Mutating a nanobody against an Enterobacterales cytoplasmic protein

The starting design is a 122-residue nanobody that sits against its target, a cytoplasmic protein from Enterobacterales, using all three CDR loops and part of its framework. Structures and binding changes alike are computed, not measured.

Target: MQGADIQRIAIEAAERLPAAESSYPFGPAHQVYKVCGKVFLLLTVLRGVPIITLKCQPQQAELHRAIYPSITAGYHMNKQHWITVYPGDALSEGLIQQLVGDSYQQVVKGIPASRRPVWVG

Starting nanobody: QVQLVESGGGSVQPGGSLRLSCVVSGYTFGIIYVGWFRQVPGKGLEWVSGIFVDDGITYYADSVKGRFTISQDNAKNTVYLQMNSLKPEDTAMYYCAAAEFDSDGTLLTIYWGKGTQVTVSS

Backbone model:
């Protein structure tokens, strides 16, 4: 799966999530998705390579890094709780959609129930 | 508490050079990015350049590429913006900003300096 496809699929998945908003806090090369002020997806081009960075449960992060050569510890982020996805042949659209959804859900679980988006399901 | 102090602003003729400094103090190990922004009165903020502290990778707005260079000196907790071949349109208040993630990496906080004026007049 090419990096442009990874980013397109991740953006499409993020845009369907309740109350997800994007911004460019580090300039136009770095798109950041938040829910209720908390980051769940970052997109950039690193040395010509399109990548995404997502929050991931530590045990799942270890599993993904063991299975997928193109999944690494989170770029610039906490290495236990974040992963970075590079282009790679073993990646699928369904995996990218799952990773985005899982990141969002983990971030939402850290928000008090009264402040969560009403559509979280 | 994170504090940022800019210096190095001033007046110069077109084609001249200035070096801005941003001293970062009170930072925690969560600072990942330092950027320069500029503002002309009555206009919005414009992102100029940024550096990621951990790997030193730099980024530039198209309007300043080849003329401006951002760099860091971690021993002095300082980020520099070397501005060469200055043009009248570079006239602005220049702000440094530092970005910090919290311990789990989800809350992004931006700290701003007070700014330093750069004036390029013919």
């Amino acid at each position: 799966m090419q990096g442009a496809d990874i980013q397109r699929i991740a953006i499409e998945a993020a845009e369907r999530l309740p109350a997800a908003e994007s911004s460019y806090p580090f300039g136009p090369a770095h798109q950041v998705y938040k829910v209720c002020g908390k980051v769940f997806l970052l997109l950039t081009v690193l040395r010509g390579v399109p990548i995404i960075t997502l929050k991931c449960q530590p045990q799942q992060a270890e599993l993904h890094r063991a299975i997928y050569p193109s999944i690494t510890a989170g770029y610039h982020m906490n290495k236990q709780h974040w992963i970075t996805v590079y282009p790679g042949d073993a990646l699928s659209e369904g995996l990218i959609q799952q990773l985005v959804g899982d990141s969002y859900q983990q971030v939402v679980k850290g928000i008090p129930a009264s402040r969560r988006p009403v559509w979280v399901g | 508490q994170v504090q940022l102090v800019e210096s190095g602003g001033g007046s110069v003729q077109p084609g001249g050079s200035l070096r801005l400094s941003c001293v970062v103090s009170g930072y925690t190990f969560g600072i990942i990015y330092v950027g320069w922004f500029r503002q002309v009165p009555g206009k919005g903020l414009e992102w100029v350049s940024g550096i990621f502290v951990d790997d030193g990778i730099t980024y530039y707005a198209d309007s300043v590429k080849g003329r401006f260079t951002i760099s860091q000196d971690n021993a002095k907790n300082t980020v520099y913006l070397q501005m060469n071949s200055l043009k009248p349109e570079d006239t602005a208040m220049y702000y440094c900003a530092a970005a910090e993630f919290d311990s789990d990496g989800t809350l992004l906080t931006i700290y701003w300096g007070k700014g330093t004026q750069v004036t390029v007049s013919s």

Numbering runs sequentially along each chain, without an antibody scheme. The target's loop residue Phe26 is surrounded by the binder's Tyr33, Trp47, Phe52, Ala99 and Leu108. CDR2 hydrogen-bonds to target Tyr75 and His76. In CDR3, Phe101 rests against target Val39 and Met77, Asp104 forms a salt bridge with target Lys55, and Thr106 pairs backbone to backbone with target Val39.

Now, when it comes to Y33F, predicted binding stays about where it was. In CDR1, Tyr33 both touches target Phe26 and hydrogen-bonds to its backbone. Phenylalanine keeps the packing but lacks the hydroxyl, which suggests that bond adds little. The starting design remains the baseline, meaning the best design so far.

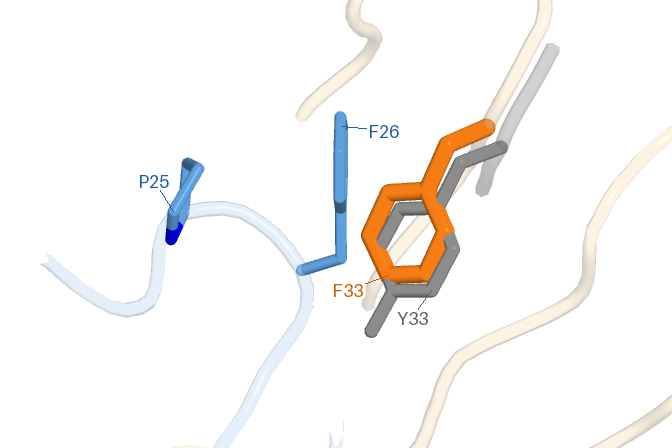
Y33F beside target Pro25 and Phe26, with the old side chain gray, the new one orange and target residues blue. In every panel, a dashed line is a polar contact in that particular model; the discussion ignores those that don't recur across predictions.

Scored D54E/D104S. Predicted verdict: neutral, so neither is kept. In CDR2, Glu54 preserves the hydrogen bond to target His76, while Ser104 in CDR3 gives up the salt bridge to target Lys55. New contacts from binder Ile57 and Tyr59 may compensate, or that bridge may be worth little.

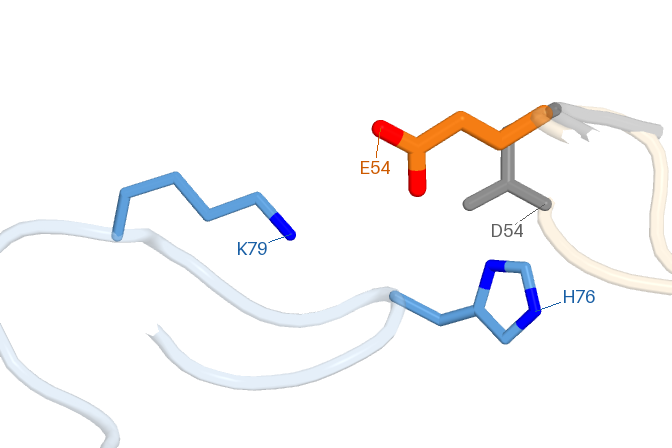
D54E with target His76 and Lys79.

I32V/V53I appears inconsequential for predicted binding, and the baseline stands. CDR1's Val32 settles against target His76, which isoleucine only grazed, while CDR2 position 53 has no lasting target contact either way. Binder Phe101 loses contact with target Val39, so small changes may cancel.

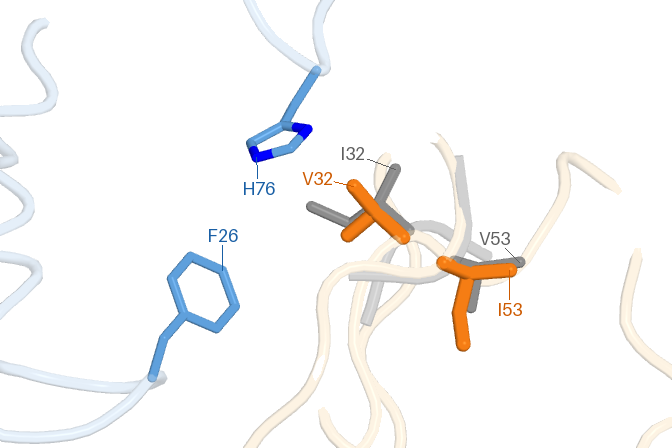
I32V/V53I with target Phe26 and His76.

When it comes to F101L/T106I, predicted binding gets far worse, and both are dropped. In the baseline, these CDR3 positions cover target Lys38, Val39, Lys55 and Met77. The mutant cannot be placed reliably on the target, so there are no new contacts to interpret. Losing the aromatic ring, enlarging residue 106, or both could be responsible.

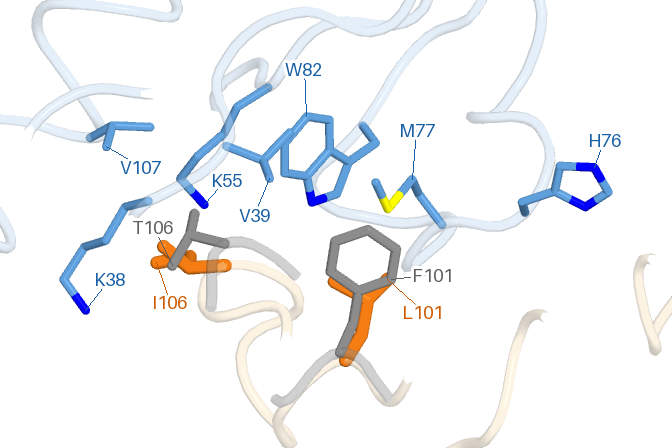
F101L/T106I with target residues including Lys38, Val39, Lys55 and Met77.

Scored F52L. Predicted verdict: gain, and this mutant becomes the baseline. The CDR2 phenylalanine touched target Phe26, His30 and His76; leucine touches His30 and Tyr75. Binder Ile57 now reaches target Leu46 and Arg47, and binder Tyr59 hydrogen-bonds to the backbone of target Val45. A smaller hydrophobic residue may let CDR2 seat better, although those same additions came with D54E/D104S without a gain.

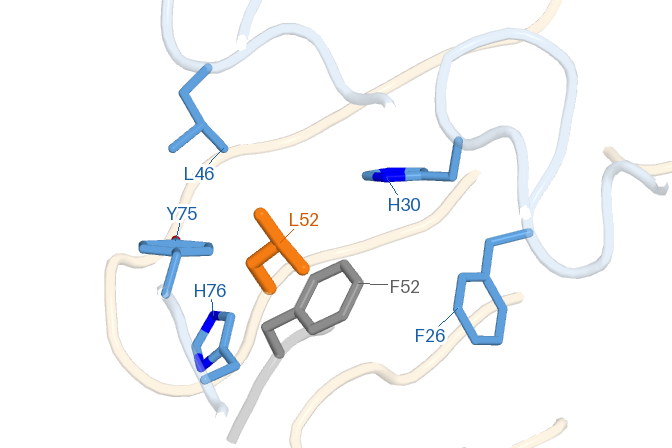
F52L among target Phe26, His30, Leu46, Tyr75 and His76.

Y33M/D54A appears beneficial to predicted binding, and both join the baseline. Met33 gives up the bond to the backbone of target Phe26 but lies against that residue and His30. Ala54 stays on target His76 without aspartate's hydrogen bond. Binder Phe37 and Ala97 now reach Phe26, while binder Leu108 leaves it. Flexible methionine may let the target's ring nestle closer to the nanobody, though neither mutation is tested alone.

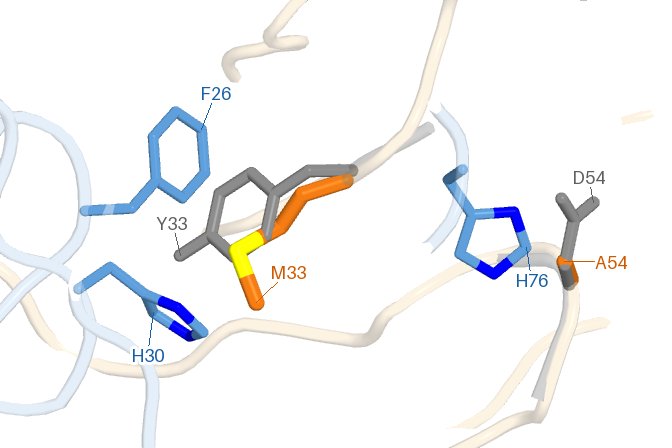
Y33M/D54A with target Phe26, His30 and His76.

With M33K/T106G, modelled binding gets much worse, so the baseline holds. Lys33 keeps methionine's contacts and adds a hydrogen bond to target His30, but it brings a charge into the greasy surroundings of Phe26. Gly106 retains the backbone pairing with target Val39 but loses Lys38, and binder Asp104 loses its salt bridge. Burying a charge and loosening CDR3 are both plausible costs that this mutant cannot separate.

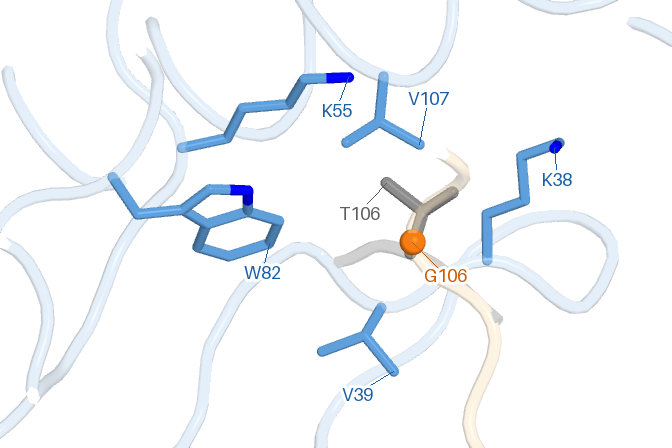
T106G with target Lys38, Val39, Lys55, Trp82 and Val107.

Scored S103P. Predicted verdict: neutral, and the baseline keeps serine. Either residue at this CDR3 position only brushes target Asn78. The loop apparently accepts proline's restricted backbone, but picks up no contact from it here.

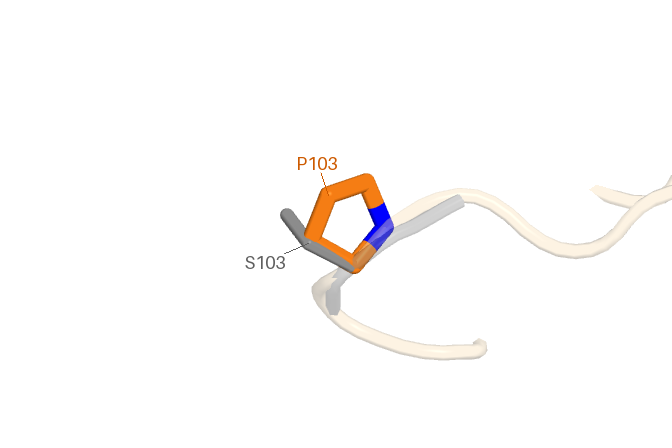
S103P, with no target residue near enough to draw.

A54V/F101W appears detrimental to predicted binding and is discarded. Val54 touches target His76 as alanine did, and Trp101 meets the same target residues as phenylalanine does in this baseline: Val39, Leu42 and Met77. The contacts don't explain the loss. Both side chains grow without finding new partners, so crowding is one possibility.

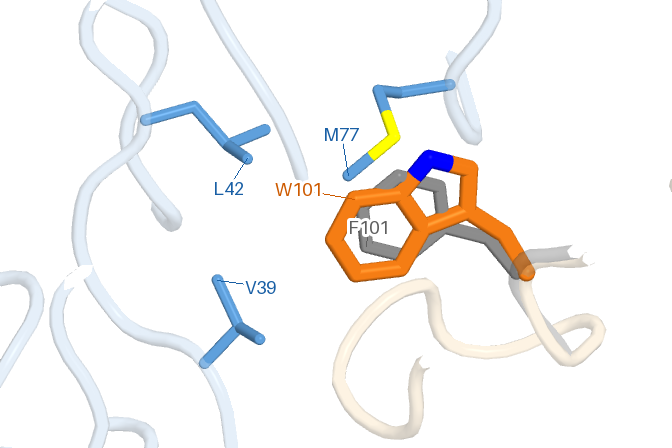
F101W against target Val39, Leu42 and Met77.

Now, when it comes to A99I, predicted binding gets far worse, and alanine stays. This CDR3 residue lies against target Phe26, and isoleucine extends to Pro25 as well. Meanwhile binder Phe101 comes off target Val39, and binder Ile110 comes off target Phe26. As a single mutation, this is informative: the branched side chain probably wedges its neighbours away from a spot that suits a methyl group.

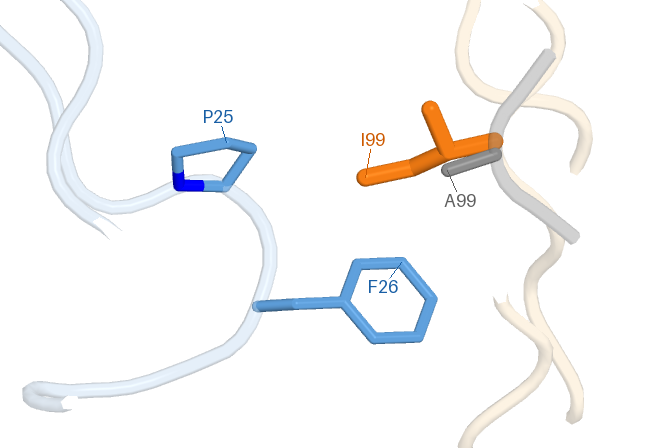
A99I beside target Pro25 and Phe26.

Scored Y59S/L107I. Predicted verdict: loss, so neither carries forward. CDR2's Tyr59 rests on target Ala29 and His30 and bonds to the Val45 backbone, whereas the much shorter serine only skims His30. CDR3 residue 107 hardly reaches target Gly37 and Lys38 in either form. That makes the missing tyrosine the likelier cause, though it isn't isolated.

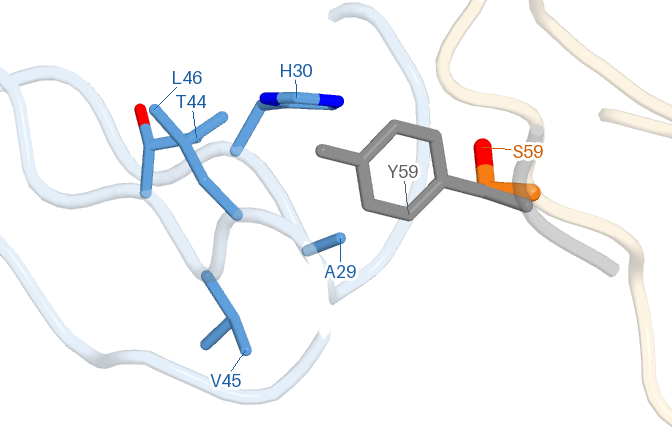
Y59S with target Ala29, His30, Thr44, Val45 and Leu46.

I32N/F101I/L107W appears harmful to computed binding, leaving the baseline unchanged. Asn32 gains a hydrogen bond to the backbone of target His76, and Trp107 lies against target Gly37 and Lys38, both from previously marginal positions. However, Ile101 keeps only target Met77, losing Val39 and Leu42, and binder Asp104 loses its bridge to target Lys55. The additions at the edge seemingly cannot repay those losses.

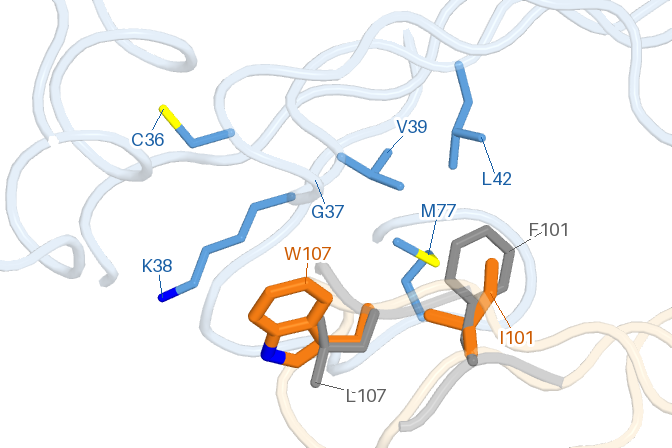
F101I/L107W with target residues including Gly37, Lys38, Val39, Leu42 and Met77.

As for A54P/I110F, predicted binding gets worse, and the pair is set aside. Pro54 loses alanine's contact with target His76, and neighbouring Asp55 stops packing against target Tyr75. In CDR3, Phe110 adds target Pro25 to the existing Phe26 contact, but binder Ala97 is separated from Phe26. Proline may distort CDR2, or the larger ring may crowd the pocket.

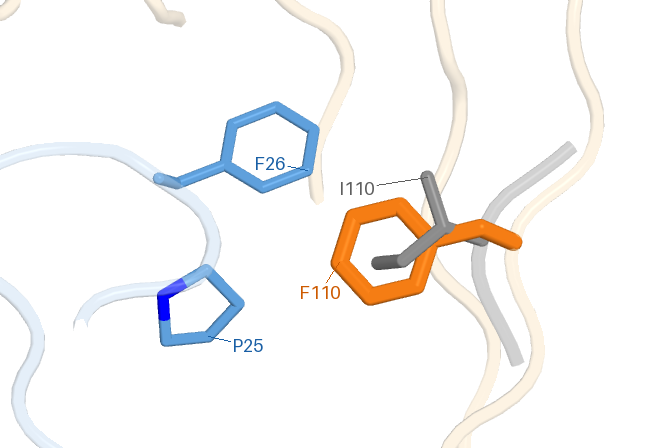
I110F beside target Pro25 and Phe26.

Scored S103P/G105S/T106A. Predicted verdict: gain, and all three enter the baseline. Where serine only brushed target Asn78, Pro103 now sits against target Lys79 and Trp82, and its backbone hydrogen-bonds to Trp82. Ala106 keeps the Val39 backbone pairing and trades target Lys38 for Trp82, while residue 105 makes only glancing contact before and after. Binder Phe101 also reaches Trp82, and Asp104 switches its salt bridge from target Lys55 to Lys79. Since S103P alone was neutral, this apparent reseating of CDR3 seems to need at least one of the other mutations.

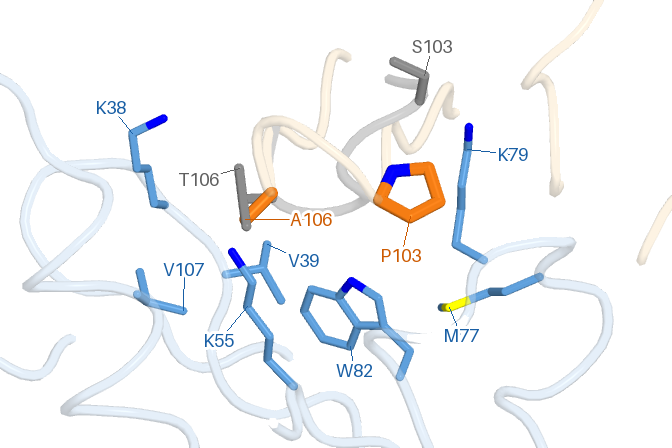
S103P/T106A with target residues including Lys38, Val39, Lys55, Lys79 and Trp82.

D55F/F101E appears severely detrimental to predicted binding and is not kept. In CDR2, Phe55 exchanges aspartate's hydrogen bonds to target Tyr75 and His76 for packing against Leu46 and Tyr75. Glu101 retains target Met77 but loses Val39, Leu42 and Trp82. A carboxylate is probably a poor match for that hydrophobic patch, although the lost CDR2 bonds could contribute too.

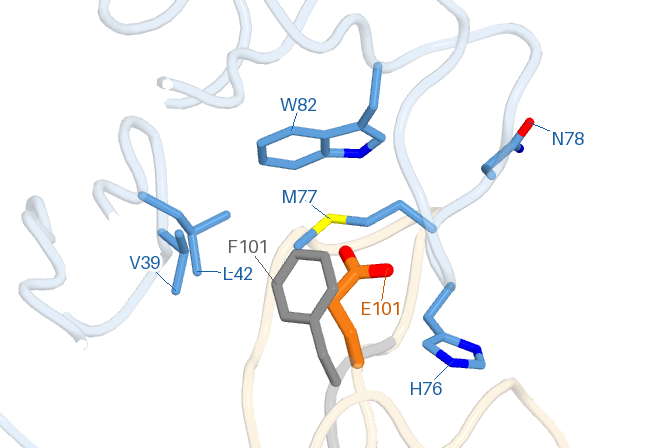
F101E with target residues including Val39, Leu42, Met77 and Trp82.

When it comes to F101V/P103V, predicted binding gets far worse, and the baseline stands. Val101 still touches target Val39, Met77 and Trp82 but falls short of Leu42. Val103 keeps the backbone bond to Trp82, yet leans on target Asn78 in place of Lys79 and Trp82, and binder Asp104 loses its bridge to Lys79. An underfilled patch and a loop without proline's constraint may both play a part.

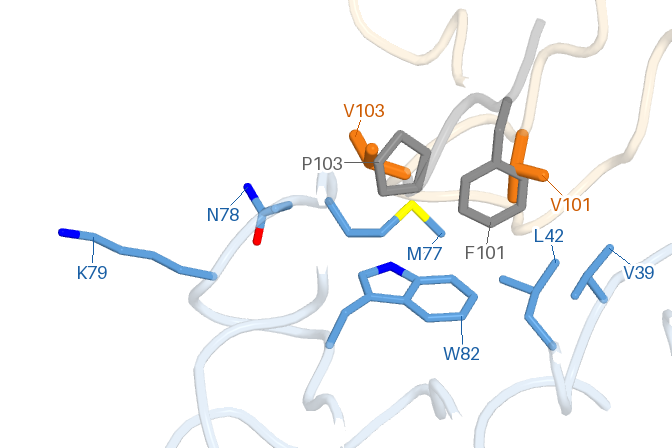
F101V/P103V with target Val39, Leu42, Met77, Asn78, Lys79 and Trp82.

The best design overall is Y33M/F52L/D54A/S103P/G105S/T106A. It is predicted to bind far better than the starting nanobody, with a confidently modelled interface.

Final nanobody: QVQLVESGGGSVQPGGSLRLSCVVSGYTFGIIMVGWFRQVPGKGLEWVSGILVADGITYYADSVKGRFTISQDNAKNTVYLQMNSLKPEDTAMYYCAAAEFDPDSALLTIYWGKGTQVTVSS

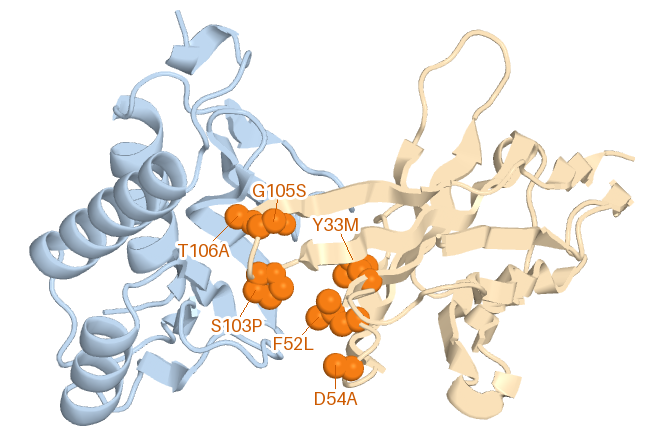
The whole final complex, with the target pale blue, the binder pale orange and side chains that differ from the start as orange spheres.

So what does this target want? The predictions favor an uncharged, hydrophobic pocket around its Phe26, built from binder Met33, Phe37, Trp47, Ala97, Ala99 and Ile110, with position 99 kept small. In CDR2 they favor leucine over phenylalanine at 52. The best design pairs that with alanine at 54, Asp55 bonding to target Tyr75 and His76, and a tyrosine at 59 long enough to reach the target's Val45 backbone.

In CDR3, they favor phenylalanine at 101 against target Val39, Leu42, Met77 and Trp82. Every mutant replacing it fares worse, though each carries other mutations too. Binder Pro103, Ser105 and Ala106 work as a set, bringing the loop against target Lys79 and Trp82 while preserving the backbone pairing with Val39.

The clearest thing to avoid is bulk at binder position 99. Charges at 33 or 101 and a short residue at 59 also look unfavorable, on the weaker evidence of combined mutations. Across these mutants, predicted binding seems to depend more on a close hydrophobic fit than on extra hydrogen bonds or larger side chains.